# Fitting a minibinder to a bacterial nitroreductase domain

A tryptophan on a β-strand is the landmark of this site on a bacterial nitroreductase domain-containing protein. Beside it lie a proline-rich loop and a helix whose hydrophobic face is flanked by a glutamate and an arginine. All structures and binding effects described here come from computation, not from experiment.

Target sequence: MADTETRADLRLTVHQFRRSNRRRVFPPVLHVGALTGPAVHWPLEDDSPAPDAGLRAEIASALLSRALLDHDRPAWWLTRVGVPEPHDLDLAWAPVLDRVSAEAGIEPRCIVVVTKAGWFEPLGDDRATWTRLRVRGTV

Starting 64-residue minibinder: MEAEEVIEMLEAFNEDYSDYGLISLESLERILAYAEANFGVEARLYPESDGRARLDVWRKDERR

Co-folded model of the target and the binder:
Amino acid sequence: MADTETRADLRLTVHQFRRSNRRRVFPPVLHVGALTGPAVHWPLEDDSPAPDAGLRAEIASALLSRALLDHDRPAWWLTRVGVPEPHDLDLAWAPVLDRVSAEAGIEPRCIVVVTKAGWFEPLGDDRATWTRLRVRGTV
Amino acid sequence: MEAEEVIEMLEAFNEDYSDYGLISLESLERILAYAEANFGVEARLYPESDGRARLDVWRKDERR
């Protein structure tokens, strides 16, 4: 379960994502770093052949190593189109992110999928969705 | 993501290999091959005698 601070940050992450992605279709992207700040990004398979599980682990490890230079406890999040329910893409990546983080000896702030409707944990039960999303002090 | 952002990340991964030993050469090579196949980039990795590597990476349409 995400703690109160992480849930507040995730609400802002979804808000920022909605504002920056007004198109209905956009490629999936993996992110690691600060939910509302600097992060490392990597494009995910859309129409491309998917990487095998070993290559996913190598990519995730490289991304995490880069993020740990700037963050003690980064978050993982995957942005994509579609509904806030598990897709094959989420289930291909999320276990790898969890394992790579554990092997590196860190507990990430979260591993979540972010859609325009909200966020959810692909490996857990936590989620939040909004029909309207407002953040005080933002335009 | 645009090819320029992928190129920046590949250069960062080479730095992580060459300067910090944070990823293996084998991992870097596999990541480069995947990126060439999928993201409109070409890459050449030049291992050096000191265990570092130089990386040349570019958008496919810029070297032709």

In the starting model, binder Met9, Leu10, Phe13, Ile31 and Phe39 gather around that tryptophan, Trp42. Binder Glu15 and Asp16 pair with target Arg66, and binder Arg30 with target Glu58. Each mutant is built on the best design so far, called the working design, and every replacement is in the binder.

## M9L+F39E

The binder with M9L+F39E is predicted to bind the target far less avidly than the starting design. Met9, in the first helix, rests against target Val40 and Trp42, while Phe39, in a loop, covers target Trp42 and Pro43. The mutant cannot be placed reliably, so its contacts are unknown. A carboxylate plausibly suits this nonpolar patch poorly, though Leu9 may share the blame. Neither replacement is kept.

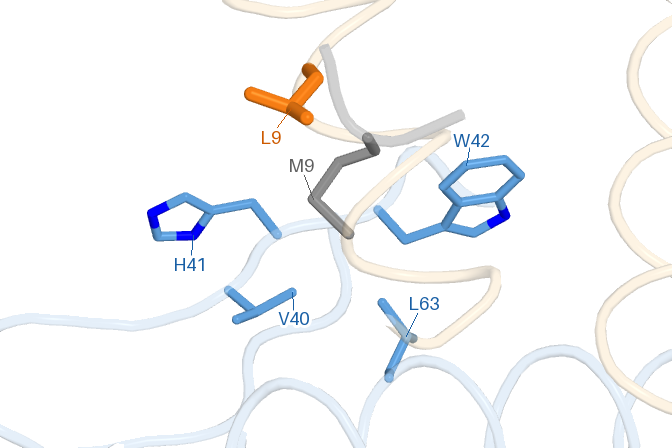
M9L overlaid on the earlier pose near target Val40, Trp42 and Leu63, with the old side chain gray, the new one orange and target residues blue. Here and below, any dashes link polar atoms that lie close in one sampled model; only those that persist from model to model count as bonds in the text.

## F39K+P47V

F39K+P47V is expected to render the binder far less potent at binding than the working design. Lysine removes the ring that lies on target Trp42 and Pro43, and no dependable pose emerges. Binder Pro47, in the first strand, has no lasting target contact, so the lost ring is the more direct suspect, although replacing a proline can also affect the fold.

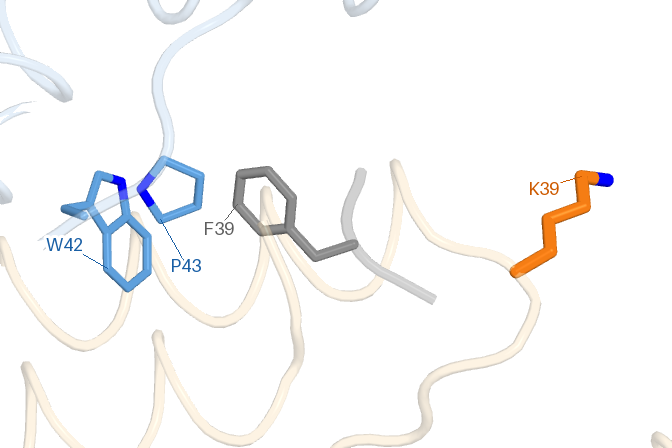
F39K overlaid on the earlier pose beside target Trp42 and Pro43.

## E2A+S18N+N38A

E2A+S18N+N38A makes predicted binding much stronger. At the start of the first helix, Ala2 settles against target Pro43, whereas Glu2 has no stable partner. In the second helix, Ala38 gives up the hydrogen bond from Asn38 to target Ser48 and only grazes Ser48 and Pro49. Position 18 stays out of the interface. Elsewhere, binder Met9 gains target Leu63, and binder Ile23 loses target Ala62.

A hydrogen bond at an exposed edge competes with water and may be cheap to lose, but no single replacement can be credited here. This mutant becomes the working design.

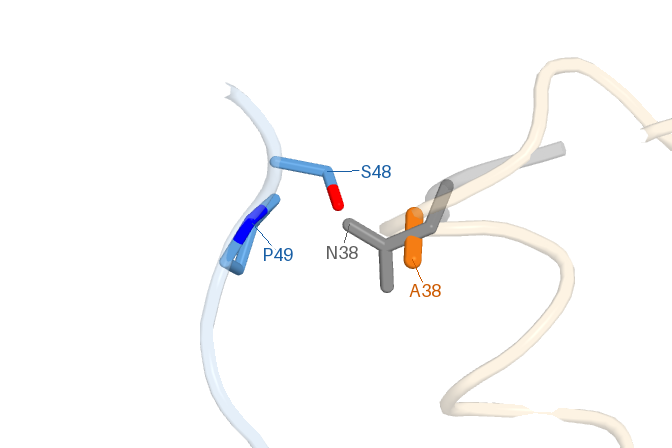
N38A beside target Ser48 and Pro49.

## A12G+F39K

For A12G+F39K, modelled binding is weaker than that of the working design. Lys39 still touches target Pro43 and hydrogen-bonds to the backbone of Pro43 and Leu44, but both it and binder Ile31 lose contact with Trp42. In the first helix, Gly12 makes a backbone hydrogen bond to target Arg66 in place of alanine's packing. The new polar contacts apparently do not repay the lost nonpolar ones.

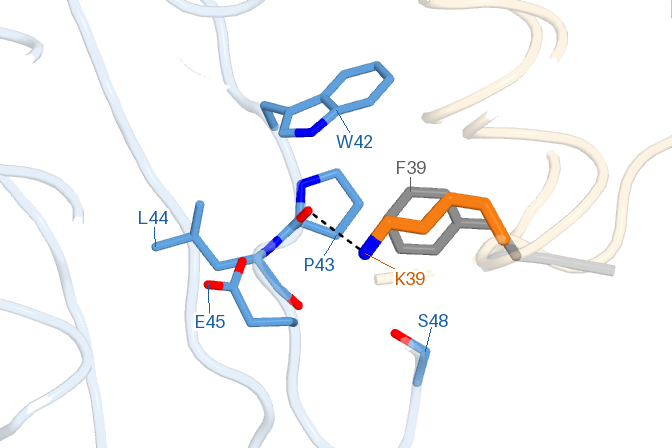
F39K among target Trp42, Pro43, Leu44 and Glu45.

## A12G+A38M

The binder with A12G+A38M should, by prediction, bind far less avidly than the working design. Met38 lies against target Ser48 and Pro49, and binder Met1 picks up target His41, Trp42 and Pro43. However, binder Tyr34 loses its hydrogen bond to the Pro49 backbone, and binder Val6 leaves Trp42. Gly12 again trades packing on target Arg66 for a backbone hydrogen bond. Methionine may crowd the target loop, glycine may loosen the binder helix, or both.

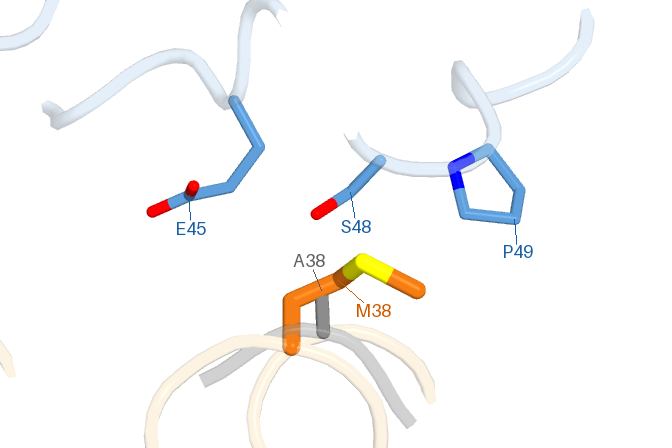
A38M near target Glu45, Ser48 and Pro49.

## A12G+F39Y

A12G+F39Y is computed to leave the binder far less potent at binding than the working design. Tyr39 keeps the ring on target Trp42 and Pro43, reaches Glu45, and hydrogen-bonds to Trp42 and the Pro43 backbone. Meanwhile, binder Ile31 loses Trp42 and binder Met9 loses target Leu63. Accommodating the hydroxyl may disturb neighbouring packing, but Gly12, behaving as before, prevents a verdict on tyrosine alone.

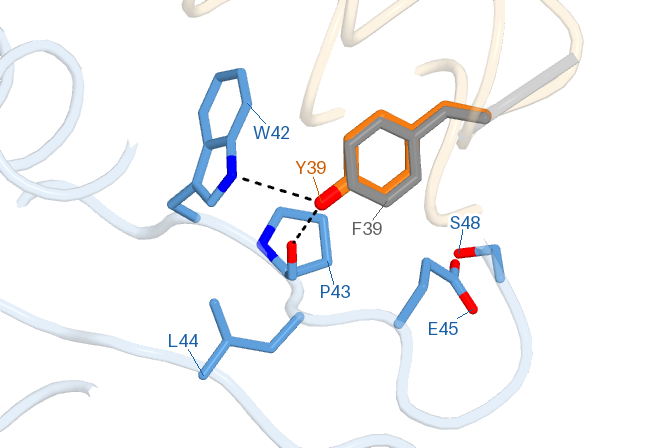
F39Y with target Trp42, Pro43 and Glu45.

## R30L+Y34L+F39S

R30L+Y34L+F39S makes computed binding much weaker. In the working design's second helix, Arg30 forms a salt bridge with target Glu58, and Tyr34 spans target Trp42, Pro51, Leu55 and Ile59. Leucine can supply neither the charge nor tyrosine's hydrogen bond, and Ser39 removes another ring from Trp42. The mutant has no trustworthy pose, and these losses cannot be weighed separately.

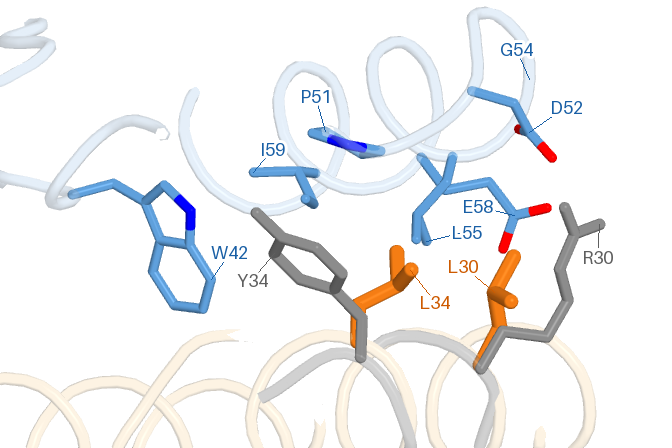
Y34L and R30L overlaid on the earlier pose near target Trp42, Pro51, Leu55, Glu58 and Ile59.

## E29R+A38V+D56E

The E29R+A38V+D56E mutant has weaker predicted binding than the working design. Positions 29, in the second helix, and 56, in the second strand, make no persistent target contact before or after. Val38 presses on target Ser48, which alanine only brushes. The contacts do not explain the decline, though β-branched valine is generally less comfortable in a helix than alanine.

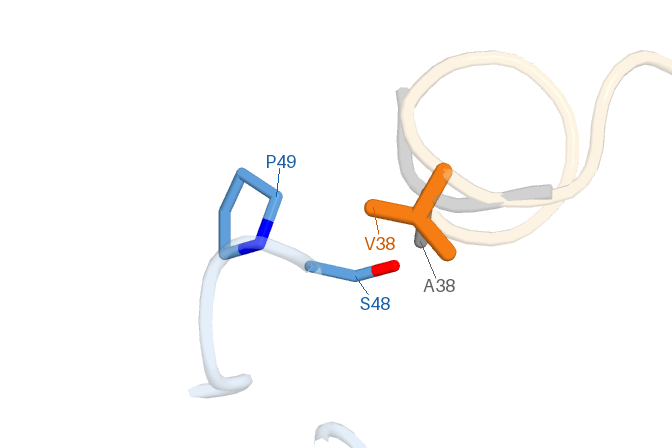
A38V beside target Ser48 and Pro49.

## A12E+F13M+R30E

With A12E+F13M+R30E, the binder is expected to bind far less avidly than the working design. Phe13, in the first helix, bridges target Trp42 and the helical residues Ala62, Leu63 and Arg66, and Ala12 also leans on Arg66. The mutant's placement is uncertain. Flexible methionine may fill the ring's space poorly, and Glu30 would face target Glu58 with a like charge.

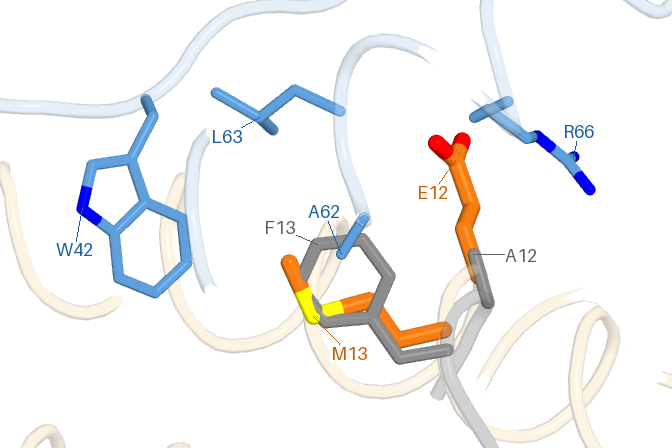
F13M and A12E with target Trp42, Ala62, Leu63 and Arg66.

## S27F+R30V

S27F+R30V is predicted to render the binder much less potent at binding than the working design. Both original residues hold target Glu58 from the second helix, Ser27 by a hydrogen bond and Arg30 by a salt bridge. Phe27 instead lies across target Glu58, Ile59 and Ala62, while Val30 scarcely reaches Leu55. Binder Ile23 regains Ala62, but binder Val6, Met9 and Ala12 all lose packing. Covering a carboxylate while removing its polar partners is probably costly.

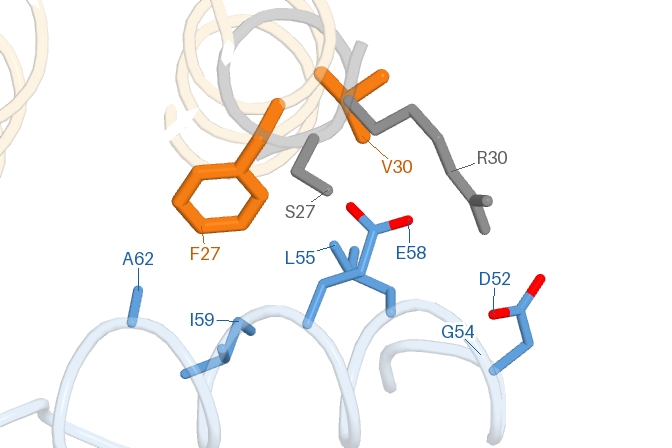
S27F and R30V near target Leu55, Glu58, Ile59 and Ala62.

## A2L+V6A

A2L+V6A makes modelled binding weaker. Leu2 keeps target Pro43 and adds target Pro27. One helical turn along, Ala6 only skims Trp42 and Pro43, where valine sits snugly. Extra bulk at the rim seems not to compensate for a smaller side chain beside the tryptophan.

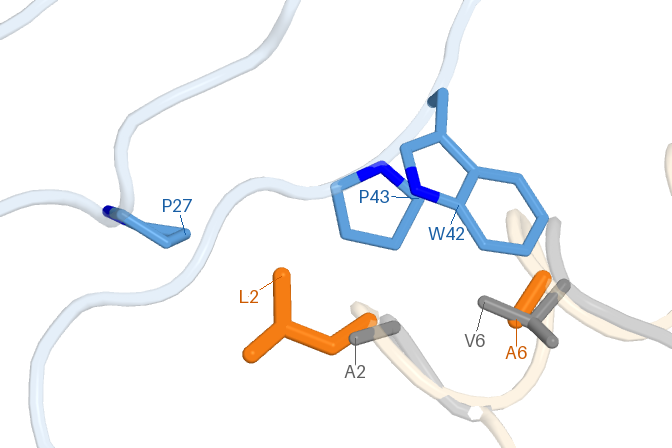
V6A and A2L with target Pro27, Trp42 and Pro43.

## D16N+I31V

For D16N+I31V, computed binding is far weaker than that of the working design. Both replacements look conservative, yet Asn16 in the first helix lacks the charge that pairs with target Arg66, and Val31 in the second shortens a side chain touching target Trp42 and Ile59. No convincing pose is found, and either loss could be responsible.

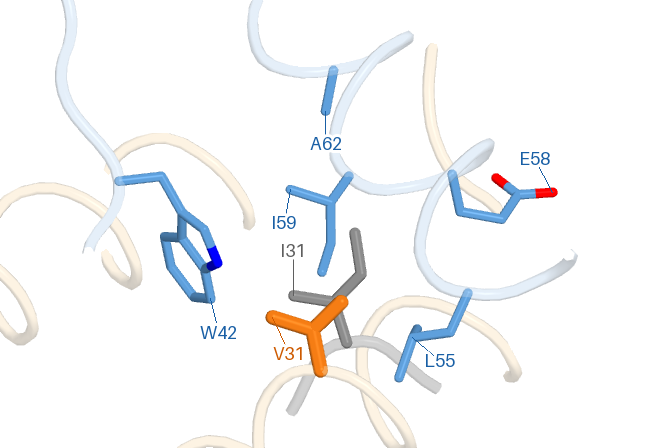
I31V overlaid on the earlier pose near target Trp42, Leu55 and Ile59.

## I31V+Y34H+F39K

The binder with I31V+Y34H+F39K is predicted to bind far less avidly than the working design. All three original residues touch target Trp42, and Ile31 and Tyr34 also meet target Ile59. The new contacts cannot be assigned, but smaller or more polar side chains probably erode this continuous hydrophobic surface.

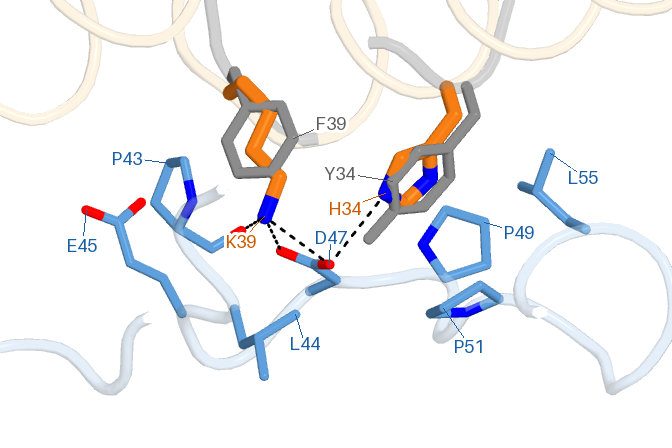
Y34H and F39K with target Pro43, Pro49, Pro51 and Leu55.

## E5M+K60R

E5M+K60R is expected to render the binder more potent at binding than the working design. Glu5, in the first helix, has no settled target contact, whereas Met5 stretches over target Val29, His41, Trp42 and Pro43. Binder Met9 lets go of target Leu63. Loop position 60 stays clear of the target with either residue, so methionine's added nonpolar coverage is the likelier cause, although it is not tested alone. Both replacements enter the working design.

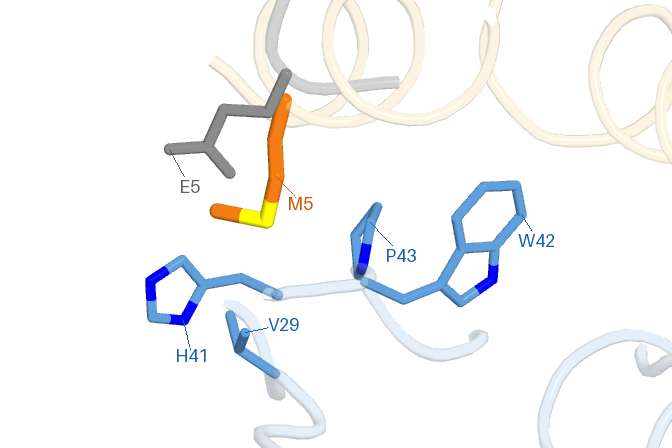
E5M beside target Val29, His41, Trp42 and Pro43.

## M9R+L22F+R30L

M9R+L22F+R30L makes predicted binding much weaker than that of the new working design. Arg9 retains methionine's contacts with target Val40 and Trp42 but brings a positive charge near target Arg66. Leu30 forfeits the salt bridge to target Glu58 and hardly meets Leu55. In the loop, Phe22 adds Arg66 to leucine's contacts with target Ser65 and Leu69. Binder Tyr34 gains Trp42 as binder Met5 and Val6 slip off it. Poorer charge matching plausibly outweighs the added packing.

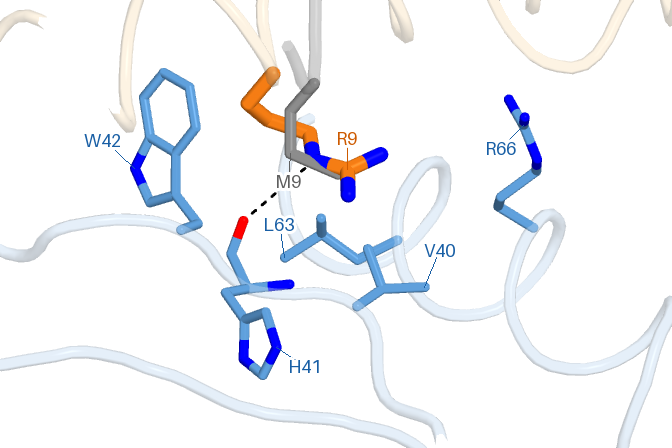
M9R among target Val40, Trp42, Leu63 and Arg66.

## M5K+V6F+F13W

The M5K+V6F+F13W mutant has far weaker modelled binding than the working design. Lys5 puts a charge where methionine covers the target strands. Phe6 and Trp13 enlarge side chains that already fit against target Trp42. Overcrowding is a reasonable guess, but there is no reliable pose to confirm it.

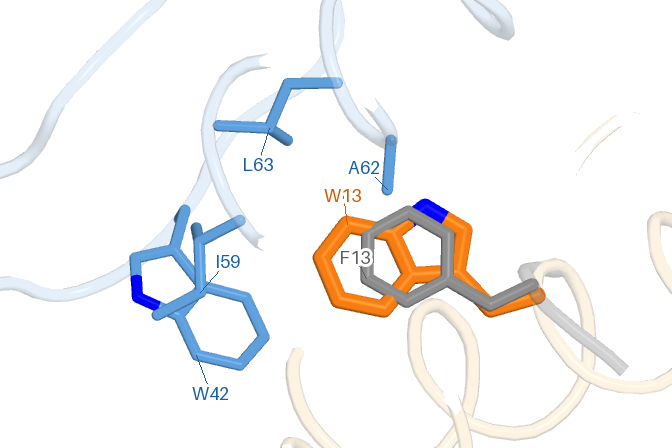
F13W with target Trp42, Ile59, Ala62 and Leu63.

## The resulting design

The best design overall carries E2A+S18N+N38A and E5M+K60R. It is predicted to bind much more strongly than the start, with a confidently modelled interface.

Final sequence: MAAEMVIEMLEAFNEDYNDYGLISLESLERILAYAEAAFGVEARLYPESDGRARLDVWRRDERR

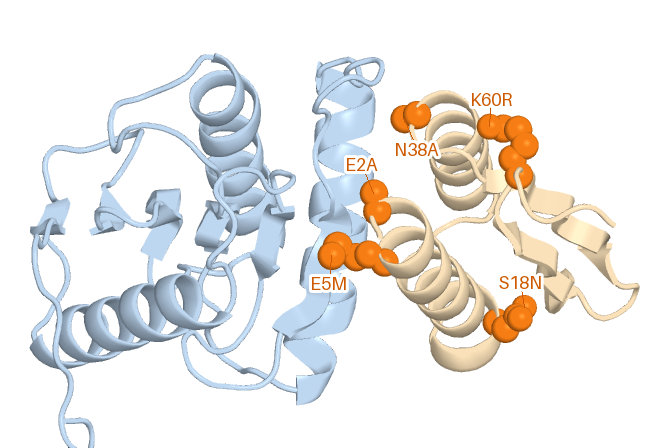
The whole final complex, with the target pale blue, the binder pale orange and side chains that differ from the start as orange spheres.

## What this target wants from a binder

The predictions favor a close-fitting nonpolar surface around target Trp42 and Pro43, supplied by binder Ala2, Met5, Val6, Met9, Leu10, Phe13, Ile31 and Phe39. Binder Tyr34 extends it over target Pro51, Leu55 and Ile59 and hydrogen-bonds to the Pro49 backbone, while binder Tyr20 and Leu22 cover target Leu69.

On the flanks they favor complementary partners: acidic binder residues 15 and 16 for target Arg66, and binder Ser27 and Arg30 for target Glu58. A small alanine appears to suit binder position 38.

Because the replacements come in combinations, the cautions are inferences. The predictions argue against charged or hydroxyl-bearing residues at binder position 39, glycine at 12, losing the arginine at 30, placing like charges near target Arg66 or Glu58, and resizing side chains that already fit against Trp42.